Side-chain replacements in a minibinder against a Fur family regulator

The target is a Fur family ferric uptake transcriptional regulator from Nonomuraea.

Target sequence: MTPSSTATALLKNVGLSPTRQRRVVVERLIGLERPVSAQALHEELQANGARLGLTTVYRTLNALAENGLAHVFEDHGETTYRLCGPNHHHHLVCQSCGTVIEGPPVPELGRWLRRLGTEHGFQAERHHFEVYGTCGTCRLAGEPGTIAPPTQ

Starting binder sequence: SFYEELFKILEKFFEEFMKEYEDELADLDEDELEDLMDLFSDQALEEYKEYMKKKGKKPDFSNPEAFDFFMGFAMNRGDEIEELYKRLKSQ

Co-folded model of the target and the binder:
């Protein structure tokens, strides 16, 4: 699948119209491994010749986050976004470079969480969690971590 | 952040703008509407920055002065919005 057709499918899956501008934003996100702010993404897209406004970039990123397609992070008090899959995954997040490594599902954990929910009359619909640390490359370089979950 | 506060103001403004100009905007498709909103917000932001610079202040979107500016921008620029609409339809 091309990045453009993948972006269209992603937008449709979360109930967003695949406008030209939204597709451009999502296409770029597909190629990124680390969280990005709306401002940084907009600057990069403009430098590459895309014609879209910062408002569209920001609204697209927020819509993705609200519909569960993007995770939100905080870096130096600035909101950043990264695409994520719809599945319950474990994420290893490098606090220095922002690389996100997705681990496979752990069926036993999912089953345990569902049983815990059932024992308390709770309908568990999804879970996710992040493990924050330092990737091998950054450990060797000695870089400090700056990436954290949102403070909400 | 500075831009998060800005976009909260713009989202509320655009909701009111869309209600006010519903008939004038009815024949724009989603791409055209997004183009119009981008052009409008970019221009409004640049003018707000210049407005605050002339007052010797840094832009601050957390107070009513910012909201009043963007509402005044829309009221004073109705003809420019109509012109942008015409340009979009002629393309």
């Amino acid at each position: 699948m091309t990045p453009s057709s993948t972006a269209t499918a992603l937008l449709k899956n979360v109930g967003l119209s695949p406008t030209r501008q939204r597709r451009v934003v999502v296409e770029r996100l597909i190629g990124l491994e680390r969280p990005v702010s709306a401002q940084a993404l907009h600057e990069e897209l403009q430098a590459n010749g895309a014609r879209l406004g910062l408002t569209t970039v920001y609204r697209t990123l927020n819509a993705l986050a609200e519909n569960g397609l993007a995770h939100v992070f905080e870096d130096h008090g600035e909101t950043t976004y990264r695409l994520c899959g719809p599945n319950h995954h474990h994420h290893l997040v490098c606090q220095s470079c922002g690389t996100v490594i997705e681990g496979p599902p752990v069926p036993e954990l999912g089953r345990w969480l569902r049983r815990l929910g059932t024992e308390h009359g709770f309908q568990a619909e999804r879970h996710h969690f992040e493990v924050y640390g330092t990737c091998g490359t950054c450990r060797l370089a000695g870089e400090p971590g700056t990436i954290a979950p949102p403070t909400q | 952040s500075f831009y998060e506060e800005l976009f909260k103001i713009l989202e509320k403004f655009f909701e009111e703008f869309m209600k006010e100009y519903e008939d004038e905007l009815a024949d724009l498709d989603e791409d055209e509407l997004e183009d119009l909103m981008d052009l409008f917000s970019d221009q409004a932001l640049e003018e707000y920055k210049e407005y605050m610079k002339k007052k010797g202040k840094k832009p601050d979107f957390s107070n009513p002065e910012a909201f009043d500016f963007f509402m005044g921008f829309a009221m004073n620029r109705g003809d420019e919005i109509e012109e942008l609409y015409k340009r979009l339809k002629s393309q």

All structures and binding outcomes here were predicted by computation, and none was measured in an experiment.

Design 1. The replacements Q43E and N76D made the binder's second and third helices more acidic. The starting design had no reliable placement on the target, so neither old residue had assignable contacts. Checked in silico, the pair looked like a downgrade. The variant could not be placed reliably either, leaving no contacts to explain the result, and the starting design was kept.

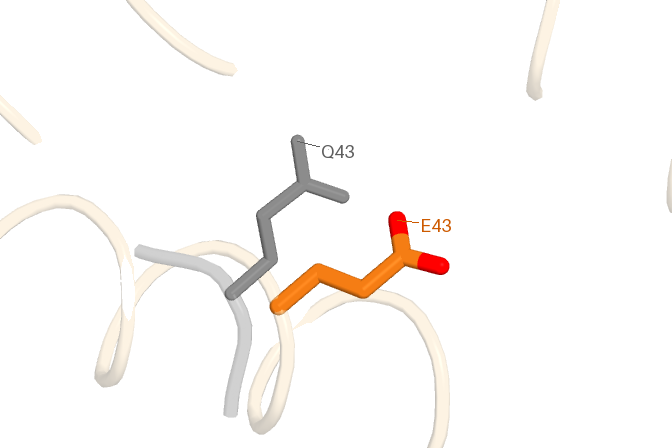
Binder replacement Q43E, with no target residue near enough to draw; close-ups show old side chains in gray, new ones in orange and target residues in blue. Dashes in these pictures mark polar contacts in a single prediction; the text goes by what most predictions agree on, which may be fewer bonds.

Design 2. L10M exchanged a leucine in the binder's first helix, whose contacts were likewise unknown, for methionine. The variant's predicted affinity rose far above that of the starting design. The binder now took up a credible position, with M10 resting against target T55. The flexible, unbranched methionine may have fitted that surface more easily than leucine, though one contact hardly explains so large a change. L10M was carried forward.

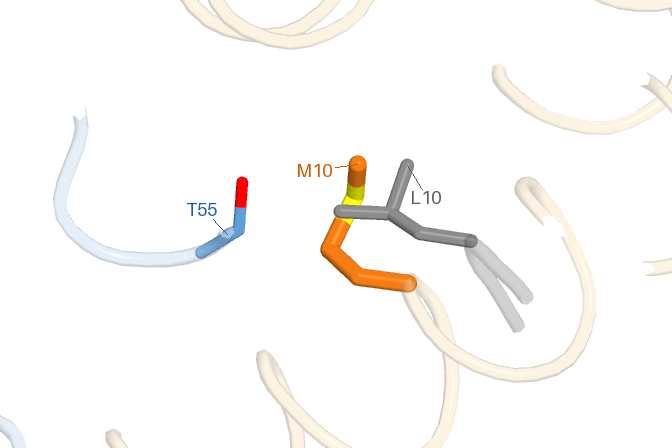
Binder replacement L10M beside target T55.

Design 3. F2I put isoleucine near the start of the first helix, where phenylalanine had made no lasting contact with the target. Against the best design so far, the prediction was better. I2 made no lasting contact either, but binder E4 gained a hydrogen bond to target T79, and binder M37 settled against target R59. The benefit was presumably indirect, perhaps a small adjustment in how the helices sat. F2I was kept.

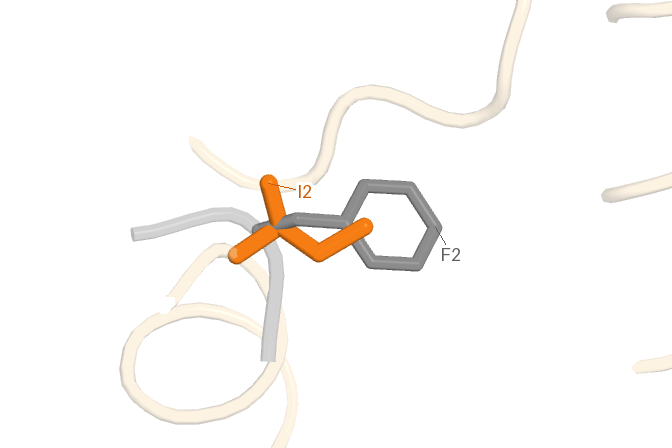
Binder replacement F2I, with no target residue close enough to be shown.

Design 4. F7L shrank a first-helix side chain that had nestled against target A38, L54 and Y58. The computed affinity, set against the best design so far, came out far behind, and the model no longer placed the binder with confidence. Leucine is also hydrophobic, but it probably lacked the reach and flat face with which phenylalanine covered this patch. F7 stayed.

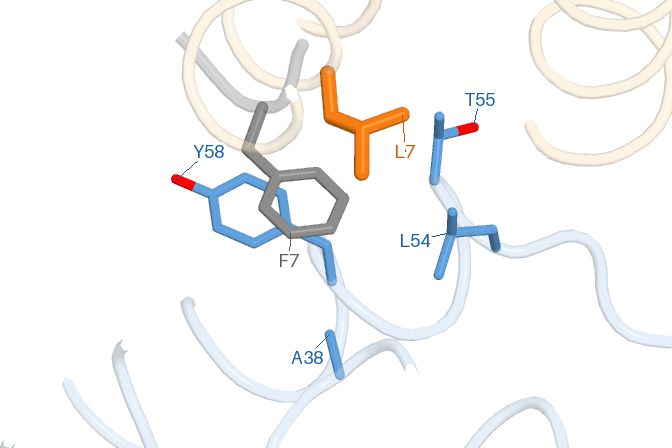
Binder replacement F7L, overlaid on the earlier pose, with target A38, L54, T55 and Y58.

Design 5. E34R reversed a charge in the binder's second helix. E34 had lain against target T19 and Q21, hydrogen bonded to T19, formed a salt bridge with R22 and bonded through its own backbone to Q21. Put simply, the binder was predicted to stick far less tightly. No dependable pose remained. Arginine would have forfeited the salt bridge and brought a positive charge up to target R22, a likely reason for the loss. The replacement was dropped.

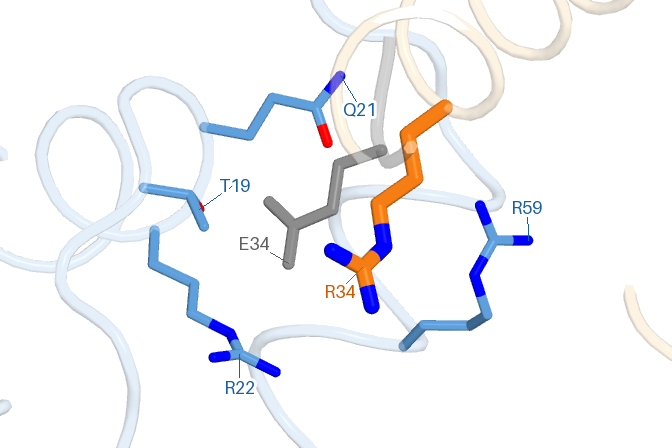
Binder replacement E34R with target T19, Q21, R22 and R59.

Design 6. E34K placed lysine at the same position, in place of the glutamate that engaged target T19, Q21 and R22. Predicted affinity worsened sharply, and the binder's placement was again uncertain. The slimmer side chain fared like arginine, suggesting that the trouble lay in charge or the missing carboxylate more than in arginine's shape. E34 was retained.

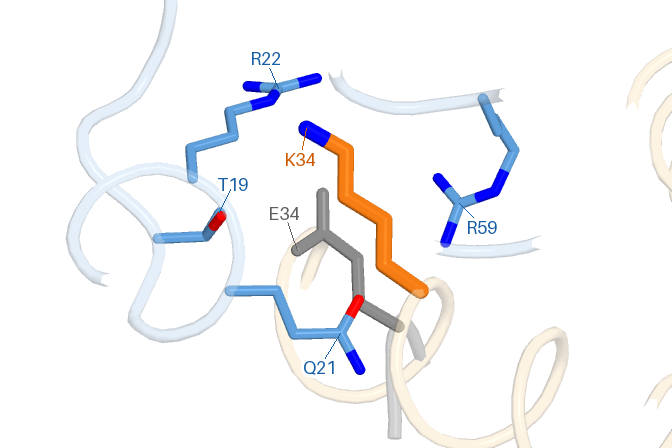
Binder replacement E34K, overlaid on the earlier pose, with target T19, Q21, R22 and R59.

Design 7. E34A cut that same glutamate, the partner of target T19, Q21 and R22, back to a neutral methyl group. In silico, this looked like a major downgrade. A pose survived, but A34 only grazed target Q21 and T56. Binder E30 traded its hydrogen bond to target S17 for a salt bridge with R22, and binder D31 picked up contacts with Q21, while binder L6 and M10 came away from target T55. Since alanine brought no repelling charge, the glutamate's own interactions evidently mattered, and nearby acids did not make up for them. E34A was discarded.

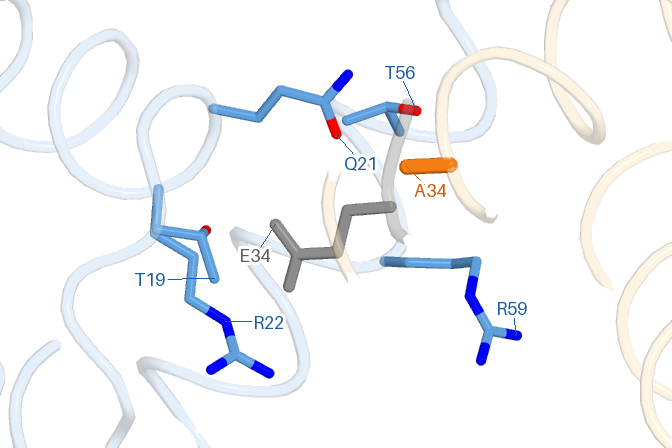
Binder replacement E34A with target T19, Q21, R22, T56 and R59.

Design 8. E11P and F14D changed the first helix together. Binder E11 had hydrogen bonded to target Y58, and F14 had leaned on target T55 and R59. The variant's predicted affinity rose above the best design so far. P11 had no persistent target contact, D14 formed a salt bridge with R59, and binder E4 came near the like-charged target E78. Pairing R59 with an acid plausibly outweighed the lost contacts and proline's usual cost to a helix, but neither replacement was tested alone, so neither could take the credit. Both were carried forward.

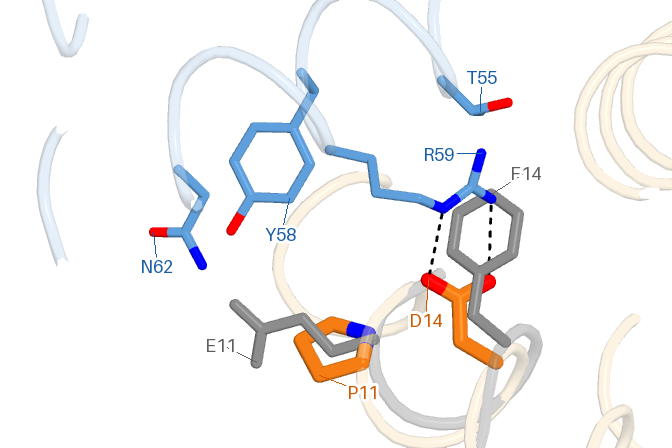
Binder replacements F14D and E11P with target T55, Y58, R59 and N62.

Design 9. N63D turned an amide into an acid in a binder loop, where N63 had no regular contact with the target. The prediction was about equivalent to the best design so far. D63 also stayed clear, and the only addition was binder E4 resting against target T79. The new charge probably lay too far from the interface to matter, and it was not adopted.

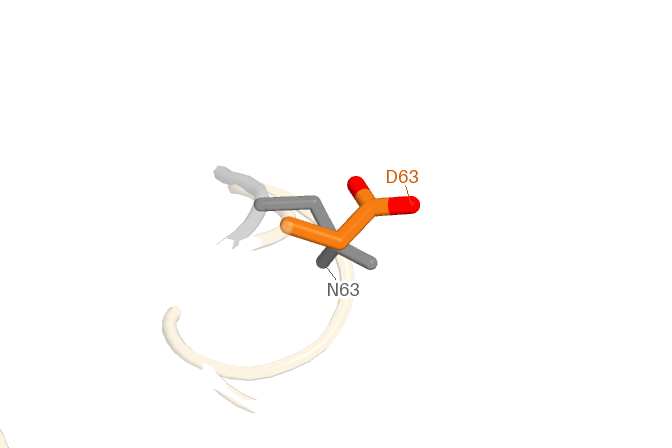
Binder replacement N63D, with no target residue within drawing range.

Design 10. E5D shortened one acid in the first helix, and E22K reversed the charge of another. Neither glutamate had consistently touched the target. The modelled affinity came out about even with the best design so far. D5 and K22 found no steady partners, while binder E4 again lay against target T79. Even a charge reversal seemed tolerable away from the binding surface. Neither replacement was kept.

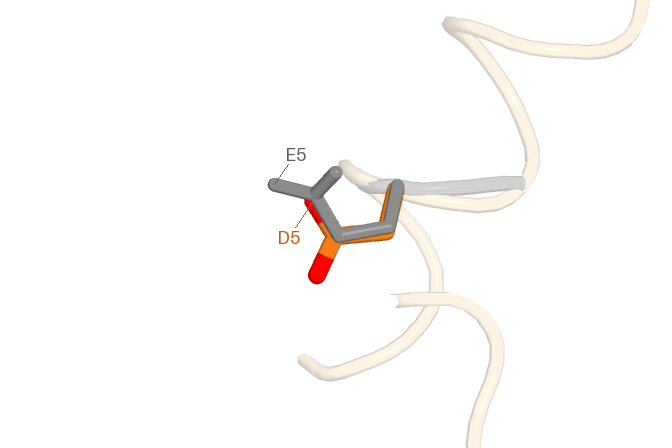
Binder replacement E5D, with no target residue near enough to appear.

Design 11. E34Q and M37W altered the second helix, where E34 had engaged target T19, Q21 and R22, and M37 had rested on target R59. The pair was predicted to make the binder hold on much less tightly, and no trustworthy pose emerged. Glutamine keeps glutamate's size but cannot form a salt bridge, so the loss fitted the earlier results at position 34, although this design could not exclude a contribution from the tryptophan. Both were set aside.

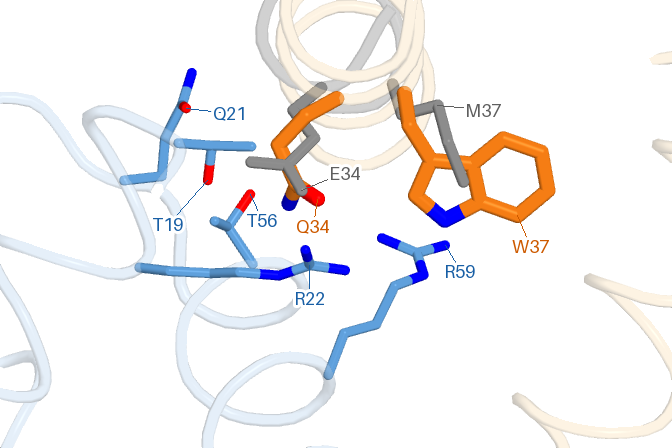
Binder replacements E34Q and M37W with target T19, Q21, R22, T56 and R59.

Design 12. F7W and M10Y enlarged neighboring side chains on the first helix. F7 had covered target A38, L54 and Y58, and M10 had touched target T55. Computed affinity fell steeply. W7 lay against Y58 and N62 but no longer met A38 or L54, Y10 still reached T55, and binder E34 lost its backbone hydrogen bond to target Q21. The larger rings may have disturbed the fit. Together with F7L, this hinted that position 7 suited phenylalanine's particular shape, though M10Y may have shared the blame. F7 and M10 remained.

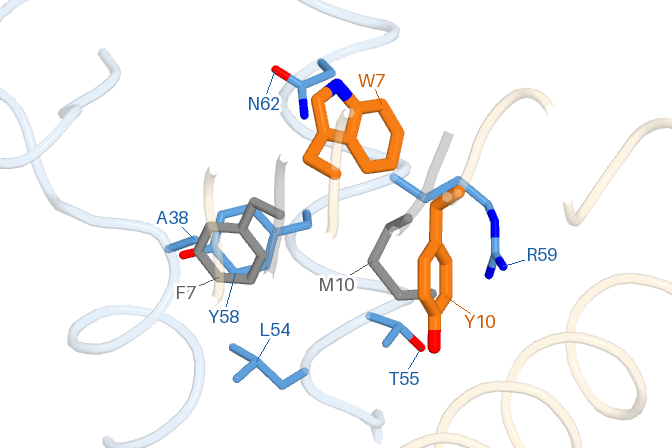
Binder replacements F7W and M10Y with target A38, L54, T55, Y58, R59 and N62.

Design 13. D38S substituted serine for a second-helix aspartate that had sat against target T56 and hydrogen bonded to both T56 and the backbone of target G53. The computational check showed a large downgrade. S38 still touched T56 and bonded to target R59, but both original hydrogen bonds were gone. Binder D31 switched from the backbone of target R20 to S17 and R22, binder E30 and E34 lost their bonds to target S17 and T19, and binder M10 gained contact with target Y58. A small hydroxyl apparently could not bridge G53 and T56 as the carboxylate had, letting the helix shift. D38 was retained.

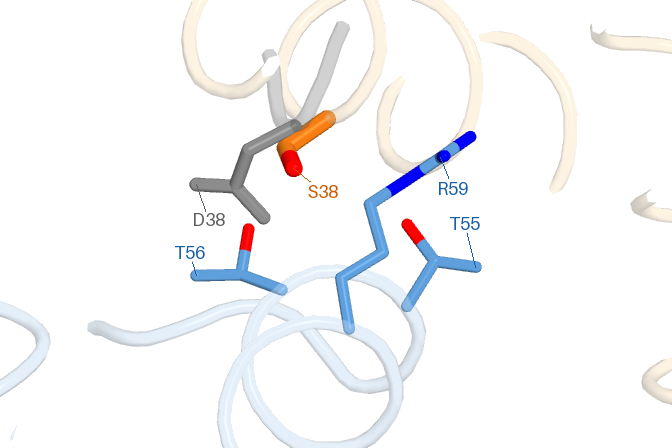
Binder replacement D38S with target T55, T56 and R59, the old binder overlaid on the new pose.

Design 14. S1H changed the binder's first residue, which had hydrogen bonded to target Q39, and M37W changed the methionine lying on target R59. The variant's predicted affinity stayed about level with the best design so far. H1 instead bonded to the backbone of target H76 and touched E78, W37 kept the contact with R59, and binder E4 rested against target T79. These looked like exchanges of similar value. Tryptophan's acceptance here also pointed to E34Q as the likelier cause of the loss in design 11. Neither replacement was adopted.

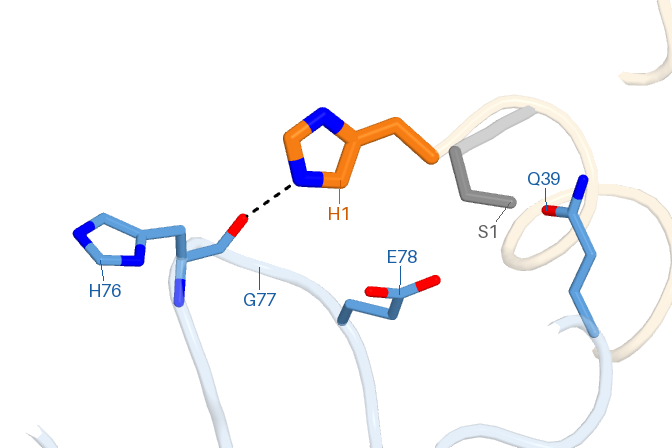
Binder replacement S1H with target Q39, H76, G77 and E78.

Design 15. D35L put a hydrophobic side chain in the second helix, where aspartate had formed a salt bridge with target R20 and a hydrogen bond with Q21. The prediction was far worse than for the best design so far. L35 merely brushed Q21, binder D31 lost its bond to the backbone of R20, and binder E34 lost some of its hold on target T19 and Q21. New contacts from binder M10 to target Y58 and R59, and from binder S41 to target T55, did not compensate. Leucine offered this polar, positive patch no partner, which probably loosened the surrounding network. D35 stayed.

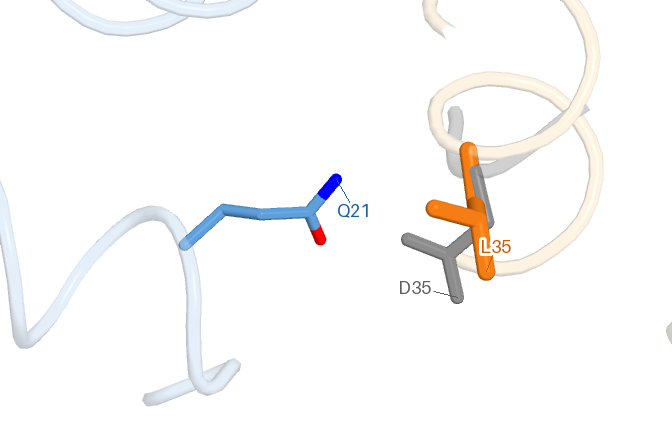
Binder replacement D35L beside target Q21, the old binder overlaid on the new pose.

Design 16. D31Y and E34T removed two acids from the second helix. D31 had touched target T19 and hydrogen bonded to the backbone of R20, while E34 had engaged T19, Q21 and R22. The computed affinity came out far behind the best design so far, and the binder could not be placed with any certainty. Losing E34 may have been enough, as every variant without it had fared poorly, so the effect of D31Y remained unknown. Neither was kept.

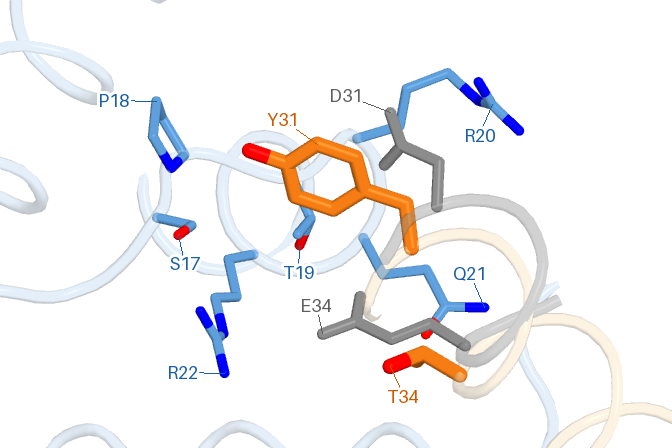
Binder replacements D31Y and E34T, overlaid on the earlier pose, with target S17, P18, T19, R20, Q21 and R22.

The best design overall was design 8, carrying F2I, L10M, E11P and F14D. It was predicted to bind far better than the starting design, with a confidently modelled interface.

Final binder sequence: SIYEELFKIMPKFDEEFMKEYEDELADLDEDELEDLMDLFSDQALEEYKEYMKKKGKKPDFSNPEAFDFFMGFAMNRGDEIEELYKRLKSQ

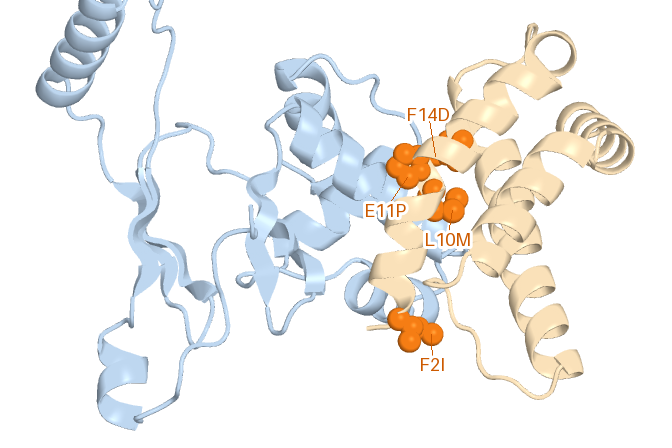
The final complex, with the target in pale blue, the binder in pale orange and the side chains that differ from the start as orange spheres.

For this target, the predictions favored an acidic face on the binder's second helix. Its key residues were glutamate at 34 for target T19, Q21 and R22, aspartate at 35 for target R20 and Q21, and aspartate at 38 for target G53 and T56. Binder E30 and D31 extended this network to target S17, T19 and R20, though their individual worth was not isolated.

On the first helix, the predictions favored phenylalanine at 7 against target A38, L54 and Y58, methionine at 10 against target T55, and isoleucine at 2, apparently for an indirect effect. Aspartate at 14, paired with target R59, was favored in combination with proline at 11. Binder positions 1, 5, 22, 37 and 63 tolerated the replacements in designs 9, 10 and 14 without predicted gain. The predictions argued most strongly against shrinking F7, enlarging F7 and M10 together, neutralizing the acids at 34, 35 or 38, and placing a positive charge at 34, next to the target's arginines.